The target is a Nitrososphaerota protein annotated as polyketide cyclase / dehydrase and lipid transport.

Target sequence: MAKEIHTEININAHVTKVWELLTDFHNFELWNPFIRKIEGTPTIETKIKIHISTSRGKKRIYQPKITKLVPSKELRWFGKSMIPGFFNGERIFVLEPLENNHTRVIHKEIFTGILVDLVGNRLDKDLYDSFVSMNEALKKRAEQ

Starting minibinder sequence: NEEELEELLNELLQVFDELEGAPGGYKDPAARAARRRLKANPESADFYRKKLKRAKKIRKDVKSPKEKKKADKLIRIFKKLVKLYE

In silico complex, binder last:
């Protein structure tokens, strides 16, 4: 069973600037209230270490693998919980250029695994707010 | 019986929080418990039996002693949930 969190935001900045900020992993802790730290480089098929703090203050550390990296278009990473198959997440960022040097950012995650249908409603509120908070912070930094 | 279900679902959520790397995470006890009981189908012995079968298959592939312990805990919780709904 799969579950999805889907958020979007329009940013008054060119897609290349938004992409640069989104892939500048070592500076995430300067602006990102949700993804507090990323250790690693934006390199396809490599693992990165992500430190998360949700809106309700839950902290998590996990090591997903970057599975898609298309400059100014799409970034994906796939992360398993400590036990593969129980709970997994695929984080997806899609950038779409709009008129007047604006960018639409689609920020979503697809959850899979045997625990998803037991915990899915719990994830919606805290994670949704965390996604929105990150989107707003990205917007603020990109528009400076 | 309802107390036993609530305790099992809380244990399940605790294991989930630990698997996500957030041991001792926050709980929203009243709303979570009520919603999760409503999600648990009254005919859900088969639901948990399917979870148990999949968890046992995954357990066979787990290498780490720490992960084995957590997977075994989930298996025990699913066994109790199957029995509760039979």
């Amino acid at each position: 069973m799969a579950k999805e969190i889907h958020t979007e935001i329009n940013i008054n900045a060119h897609v290349t600037k938004v992409w640069e900020l989104l892939t500048d992993f070592h500076n995430f802790e300067l602006w990102n209230p949700f993804i507090r730290k990323i250790e690693g480089t934006p390199t396809i098929e490599t693992k990165i270490k992500i430190h998360i703090s949700t809106s309700r203050g839950k902290k998590r550390i996990y090591q997903p693998k970057i599975t898609k990296l298309v400059p100014s278009k799409e970034l994906r990473w796939f992360g398993k919980s400590m036990i593969p198959g129980f709970f997994n997440g695929e984080r997806i960022f899609v950038l779409e250029p709009l008129e007047n040097n604006h960018t639409r950012v689609i920020h979503k995650e697809i959850f899979t695994g045997i625990l998803v249908d037991l915990v899915g409603n719990r994830l919606d509120k805290d994670l949704y707010d965390s996604f929105v908070s990150m989107n707003e912070a990205l917007k603020k930094r990109a528009e400076q | 019986n309802e107390e036993e279900l609530e305790e099992l679902l809380n244990e399940l959520l605790q294991v989930f929080d630990e698997l996500e790397g957030a041991p001792g995470g926050y709980k929203d006890p009243a709303a979570r418990a009520a919603r999760r009981r409503l999600k648990a189908n009254p005919e859900s012995a088969d639901f948990y039996r399917k979870k148990l079968k999949r968890a046992k298959k995954i357990r066979k592939d787990v290498k780490s002693p720490k992960e084995k312990k957590k997977a075994d805990k989930l298996i025990r919780i699913f066994k109790k949930l199957v029995k509760l709904y039979e």

Every structure here, and every verdict on whether a replacement strengthens, weakens or preserves binding, is computed rather than measured.

Round 1 tries E67Y, and the binder is predicted to bind the target about as before. Glu67, in binder helix 4, rests against the target's Met82 and Ile83, whereas the tyrosine finds no lasting partner. Binder Lys70 also lets go of Met82. These contacts seem to count for little in this pose, and the starting design remains the current lead.

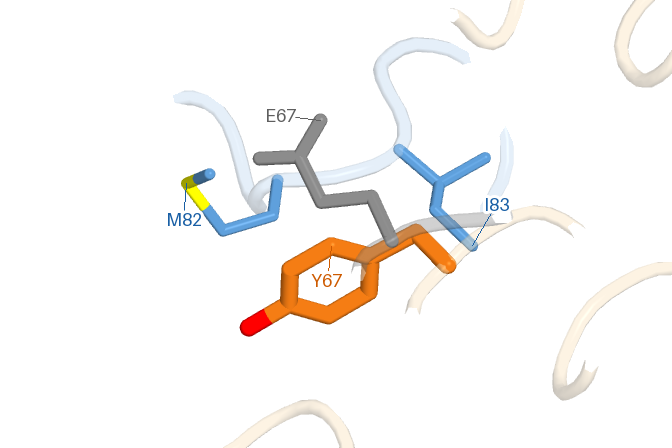
E67Y, with the old side chain in gray, the new one in orange and the target's Met82 and Ile83 in blue. These views use one predicted model apiece and draw its polar contacts as dashes; some don't hold up in repeat predictions, and the text doesn't count them.

With R32T in round 2, the binder is expected to grip the target about the same. Neither arginine nor threonine at this helix 2 position holds on to the target, which probably explains the indifference. The replacement is not kept.

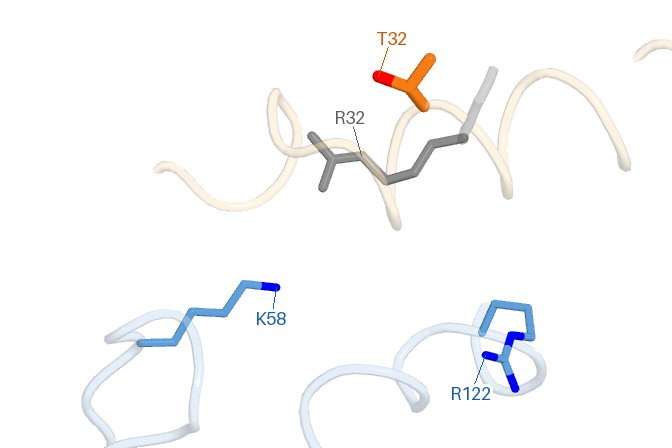
R32T, shown with the target's Lys58 and Arg122.

In round 3, A55I leaves the modelled binder sticking to the target much as before. Ala55 in binder helix 3 touches the target's Phe86, and isoleucine reaches Ile114 as well. The larger hydrophobic side chain fits but brings no evident benefit, so alanine stays.

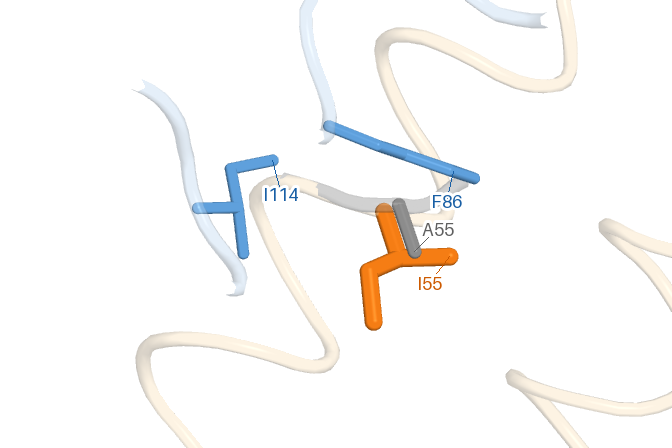
A55I beside the target's Phe86 and Ile114.

Once L19R+Y26Q+R54K is introduced in round 4, predicted binding is far looser. In the current lead, Leu19 lies against the target's Ile83 and Phe86, Tyr26 grazes target Arg122, and Arg54 leans on target Ile114. The variant cannot be placed reliably, so its contacts are unknown. A charge at the hydrophobic site of Leu19 is a plausible cause, though the three replacements cannot be separated. All are dropped.

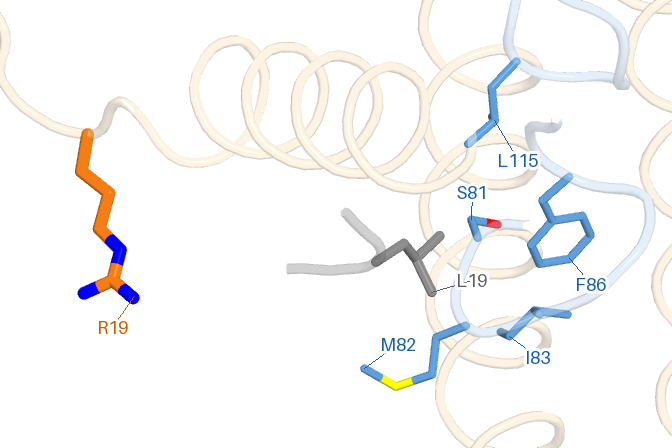
L19R, with the variant laid onto the earlier pose, near the target's Ser81, Met82, Ile83, Phe86 and Leu115.

With K56E in round 5, the computed grip is about the same. This position in binder helix 3 has no stable contact with the target whichever charge it carries, and the current lead is unchanged.

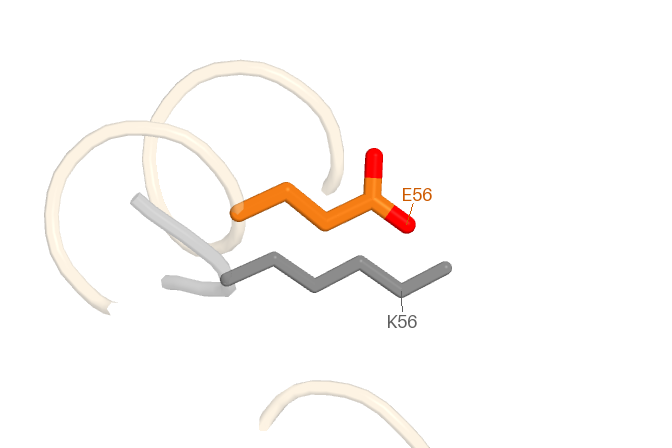
K56E, with no target residue close enough to be drawn.

In round 6, P29A is predicted to make the binder stick far more tightly. Pro29 in binder helix 2 has no steady partner, but alanine settles against the target's Asp124 and Leu127, and the whole binder shifts. Its Val15 now meets the target's Phe86 and Leu115 and its Asp17 forms a salt bridge with target Arg60, while its Phe16 leaves target Val119. Proline lacks a backbone NH and restricts helix geometry, so removing it may let helix 2 seat better. This variant becomes the current lead.

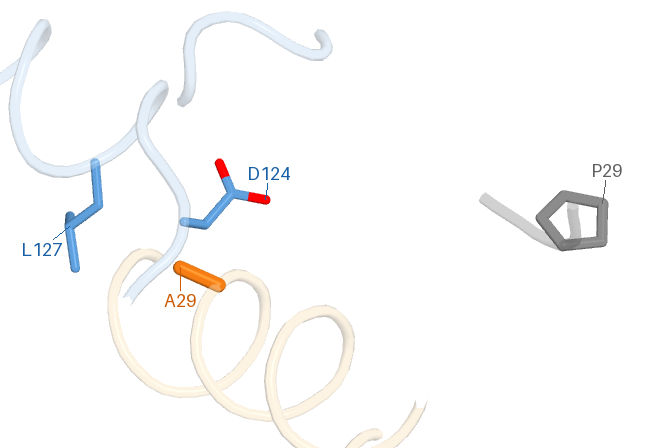
P29A by the target's Asp124 and Leu127, with the old binder laid onto the new pose.

Once G25Q+R37Y is made in round 7, the binder is expected to bind more loosely. Where binder Gly25 only skims the surface, glutamine contacts the target's Ile52 and Thr54 and hydrogen-bonds to its Ser130. Binder Arg37, however, donates hydrogen bonds to the target backbone at Asp117 and Leu118, and tyrosine merely lies against Val119 and Gly120. Losing those bonds may outweigh the gains, or position 25 may need glycine. Neither replacement is kept.

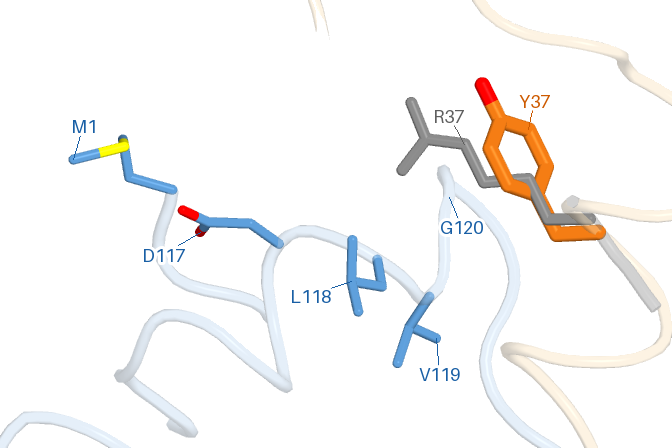
R37Y alongside the target's Asp117, Leu118, Val119 and Gly120.

With A22M+A29R in round 8, the modelled binder grips the target worse. Binder Ala22 touches target Ser81, while methionine only brushes target Arg122. Arginine at binder position 29 gives up the fit against the target's Asp124 and Leu127 and sits near its Arg56, where the like charges probably repel. The pose shifts, undoing the contacts gained in round 6, and the current lead stands.

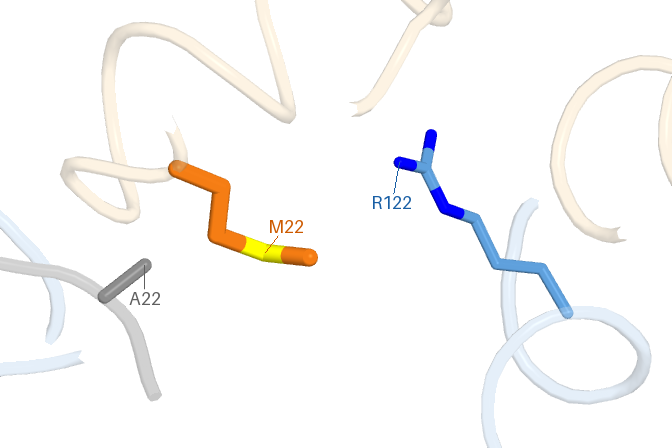
A22M near the target's Arg122, with the old binder laid onto the new pose.

In round 9, A30M+K70I makes the binder stick more tightly in the prediction. Binder Ala30 reaches only target Phe87, but the long, flexible methionine extends to Phe111, Val116, Val119 and Leu123 too. In binder helix 4, isoleucine keeps the contact of Lys70 with target Met82 and adds Ile83. Both replacements cover more hydrophobic surface, so either could account for the gain, and both pass into the current lead.

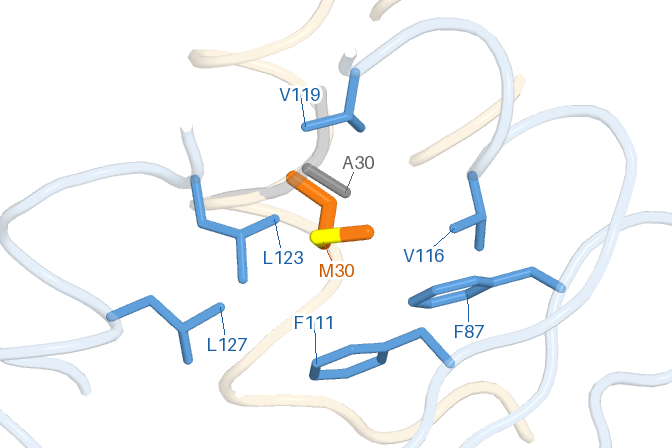
A30M among the target's Phe87, Phe111, Val116, Val119, Leu123 and Leu127.

Once A29Y+A55V+F78K is introduced in round 10, computed binding is far looser. The binder's Tyr29 adds hydrogen bonds to target Ser130 and the backbone of Ser55, and its Val55 meets target Phe86. Meanwhile binder Phe78, which covers the target's Ile114 and Leu118, becomes a lysine that scarcely reaches Leu118. Trading an aromatic ring for a charge on that nonpolar patch is a likely cost, although bulk at position 29 may also hurt. The variant is discarded.

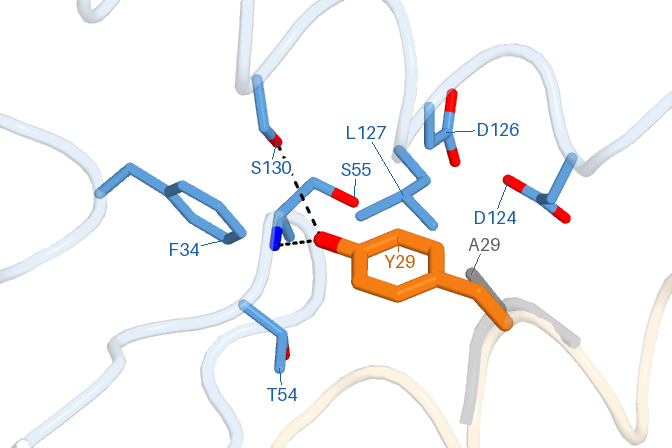
A29Y with target residues including Thr54, Ser55, Asp124, Asp126, Leu127 and Ser130.

With E20V+A33H+R36E in round 11, the predicted grip is worse. Binder Glu20 shares a backbone hydrogen bond with target Met82; in the variant's shifted pose, valine turns to the target's Arg60 and Phe87 instead. Binder position 33 stays marginal as histidine, while reversing the charge of Arg36 removes a salt bridge to target Asp124. Either lost polar link could matter, and the current lead is retained.

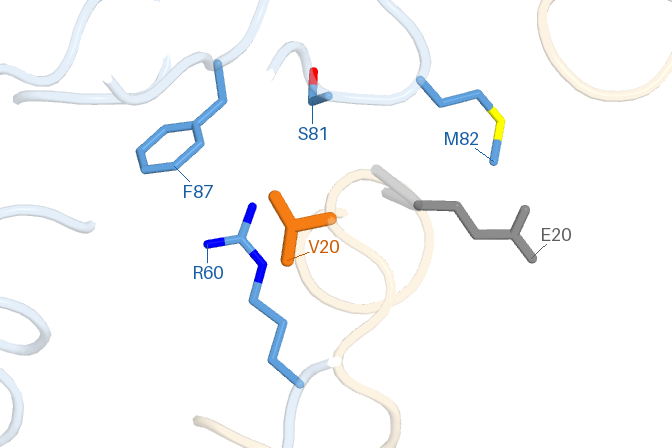
E20V with the target's Arg60, Ser81, Met82 and Phe87.

In round 12, L12F+L38P is expected to make the binder stick far less tightly. Phenylalanine preserves the contact of binder Leu12 with target Leu118 and adds Leu115, and proline removes only a glancing touch between binder Leu38 and Leu118. Those contacts hardly explain so large a drop. Proline may distort helix 2, or the bigger ring may displace helix 1, where Val15 and Asp17 lose target contacts. Both replacements are dropped.

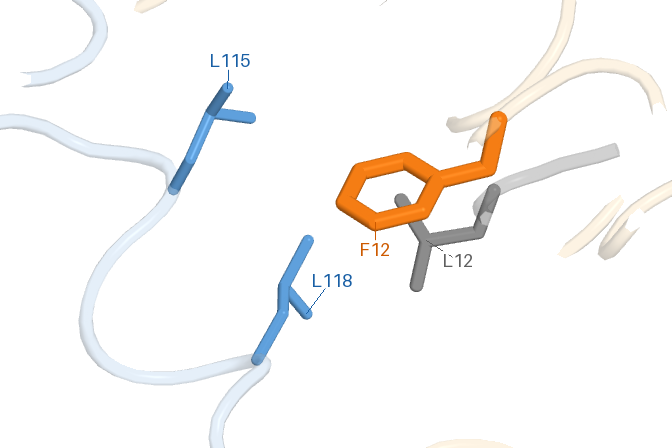
L12F next to the target's Leu115 and Leu118.

Once F16Y+K27G+E67Q is made in round 13, the binder is predicted to bind more tightly. Its Tyr16 still rests on target Leu115 and now hydrogen-bonds to that residue's backbone. Its Gln67 likewise stays against the target's Met82 and Ile83 while bonding to the Met82 backbone. Removing binder Lys27 takes a positive charge away from target Arg60. New hydrogen bonds and reduced repulsion may both contribute, and all three replacements join the current lead.

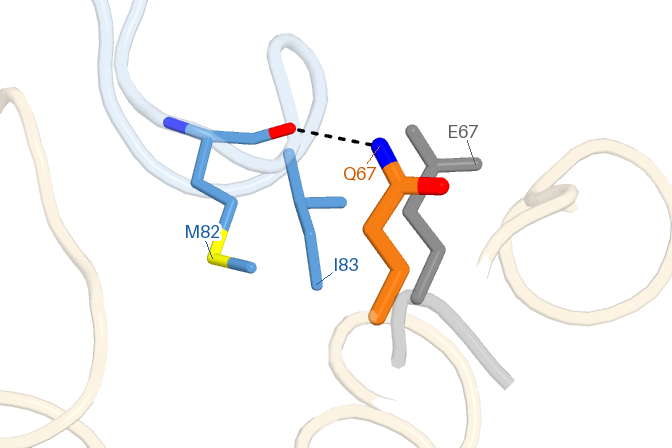
E67Q beside the target's Met82 and Ile83.

With E18I+A55W+F78M in round 14, the modelled grip is far worse. Binder position 18 remains at the fringe of target Met82. Tryptophan at binder position 55 spreads over the target's Ile114, Leu115 and Leu118, but methionine loses the hold that binder Phe78 has on Ile114 and Leu118. As in round 10, a large loss accompanies both removing Phe78 and enlarging residue 55, so the effects remain entangled. The current lead stays.

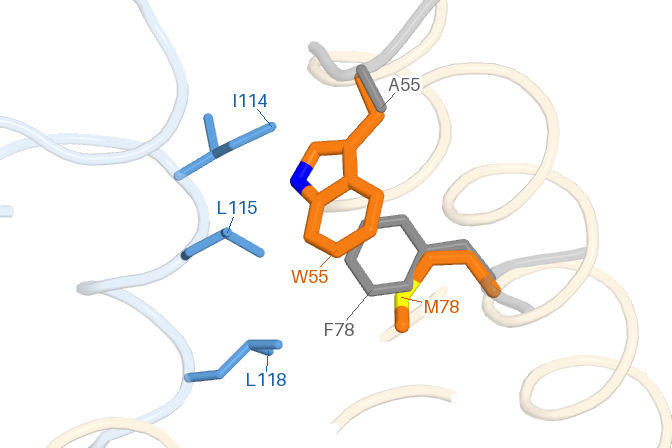
A55W+F78M with the target's Ile114, Leu115 and Leu118.

In round 15, D17L makes the binder stick less tightly, as computed. Asp17 in binder helix 1 forms a salt bridge with target Arg60, and leucine finds nothing in its place. Binder Asp28 also loses its bridge to target Lys58. Because this replacement comes alone, it is good evidence that the basic patch prefers an acidic partner here. Aspartate is retained.

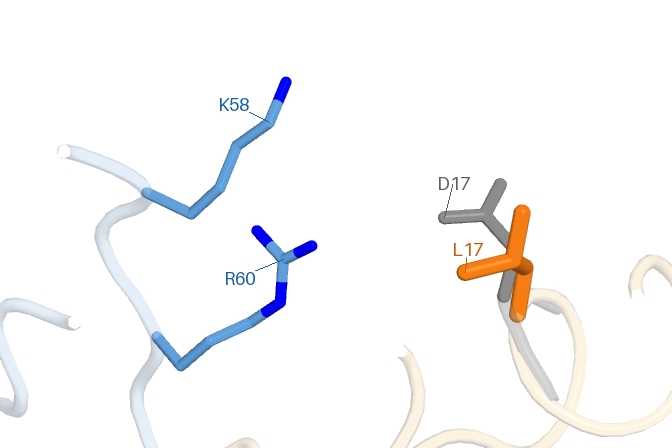
D17L near the target's Lys58 and Arg60.

Once L19S+R32A is introduced in round 16, expected binding is far looser. Binder Leu19 nestles among the target's Ser81, Met82, Ile83 and Phe86, which the small, polar serine hardly reaches. Binder Arg32, though close to target Arg56, forms salt bridges with Asp124 and Asp126 that alanine cannot make. Arg32 has gained these partners since round 2, so its earlier tolerance of change may no longer apply. Neither replacement is carried forward.

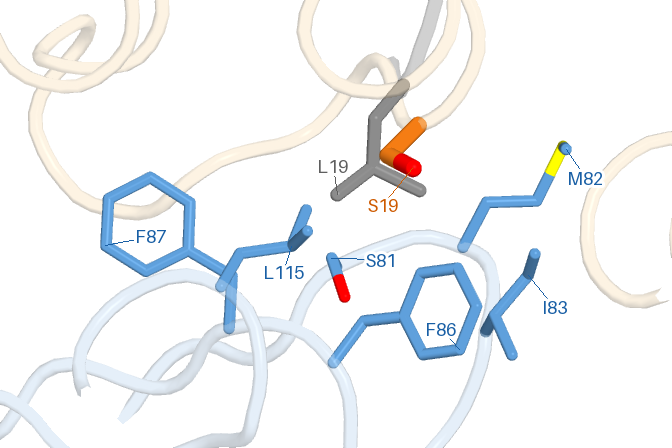
L19S among the target's Ser81, Met82, Ile83, Phe86, Phe87 and Leu115.

With E20I+F47N in round 17, the binder is predicted to grip the target worse. Like valine before it, isoleucine at binder position 20 moves to target Phe87 and loses the backbone bond to Met82, perhaps because beta-branched residues favor another loop shape. Asparagine also gives up the hydrophobic contact of binder Phe47 with target Leu118. The current lead is unchanged.

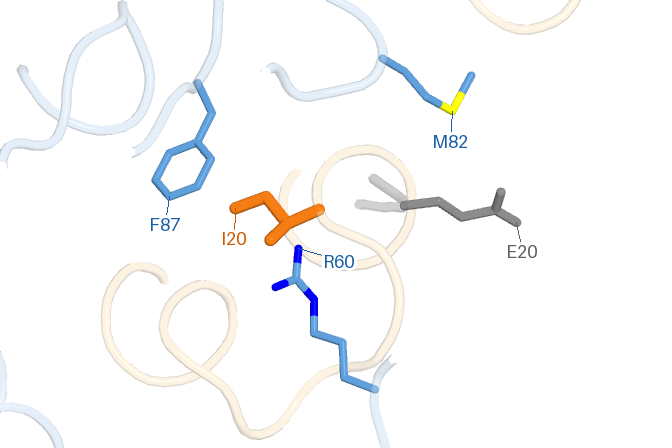
E20I with the target's Arg60, Met82 and Phe87.

In round 18, Y16F+Q67K makes the modelled binder stick less tightly. Its Phe16 still touches target Leu115, and its Lys67 the target's Met82 and Ile83, but neither hydrogen-bonds to the target backbone. Since binder Gly27 remains, this suggests that at least one of those bonds is useful in its own right. Tyr16 and Gln67 stay in the current lead.

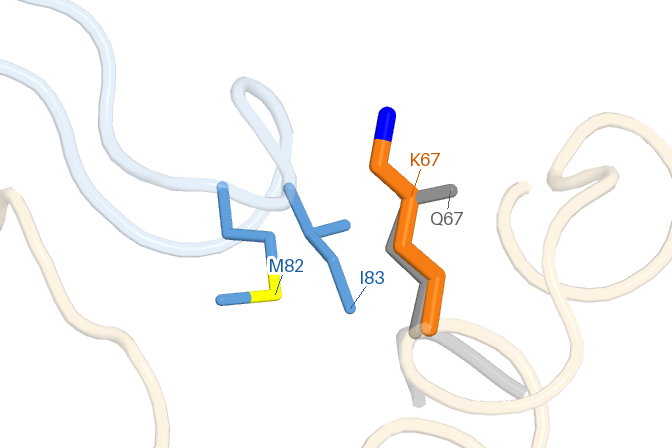
Q67K beside the target's Met82 and Ile83.

Once L19I+G25E is made in round 19, predicted binding is looser. Isoleucine at binder position 19 keeps most of leucine's partners but exchanges target Met82 for Leu115. Glutamate at binder position 25 gains hydrogen bonds to target Ser55, yet nearby binder Pro23 leaves the target's Asn88 and Gly89, and binder Tyr26 loses its bond to target Ser130. As in round 7, replacing the glycine may disturb the loop, though this is not isolated. The variant is dropped.

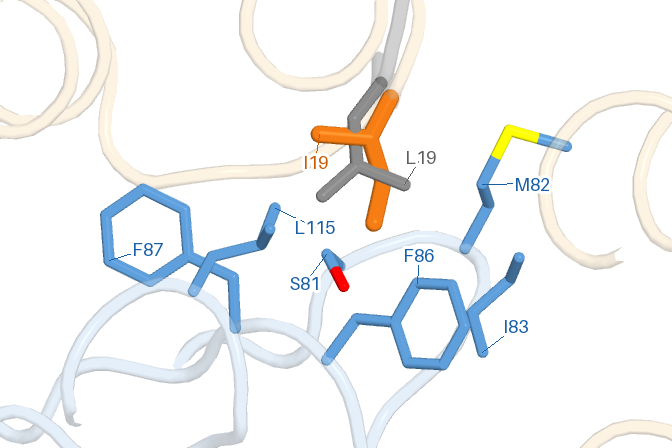
L19I among the target's Ser81, Met82, Ile83, Phe86, Phe87 and Leu115.

The best design overall is the lead from round 13, F16Y+K27G+P29A+A30M+E67Q+K70I. It is predicted to bind far better than the starting design, and its interface is modelled with confidence.

Final sequence: NEEELEELLNELLQVYDELEGAPGGYGDAMARAARRRLKANPESADFYRKKLKRAKKIRKDVKSPKQKKIADKLIRIFKKLVKLYE

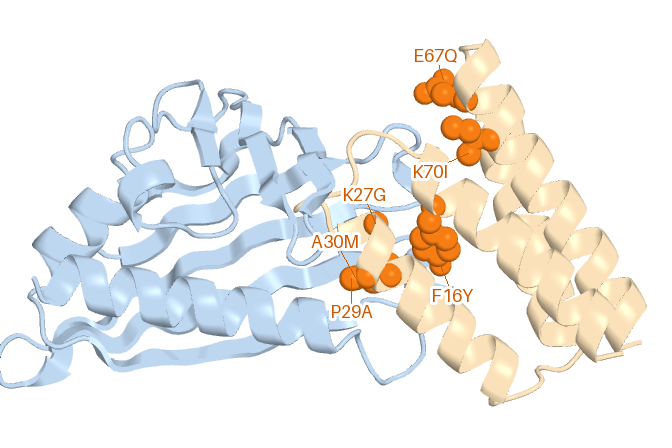
The final complex, with the target in pale blue, the binder in pale orange and side chains that differ from the start as orange spheres.

The predictions favor a binder that covers the target's hydrophobic stretches at Met82 to Phe87 and Ile114 to Val119. On the binder, that means leucine at 19, a long nonpolar side chain at 30, isoleucine at 70 and aromatic rings at 47 and 78, though each was tested only alongside other replacements. The clearest single gain is a small, helix-friendly alanine at binder position 29, facing the target's Asp124 and Leu127.

Around this core, the predictions favor matched charges and hydrogen bonds to the target backbone. Binder Asp17 pairs with target Arg60, and binder Arg32 with the target's Asp124 and Asp126. The binder's Tyr16, Arg37 and Gln67 supply side-chain donors, while its Glu20 bonds through its own backbone.

The binder changes to avoid, mostly inferred from combined replacements, are polar or charged residues at 19, loss of the acid at 17 or the ring at 78, beta-branching at 20, larger residues at 25 or 29, proline in helix 2, and unpaired positive charge near the target's Arg56 or Arg60. Extra contacts alone do not ensure tighter predicted binding, especially when they come at the expense of existing ones.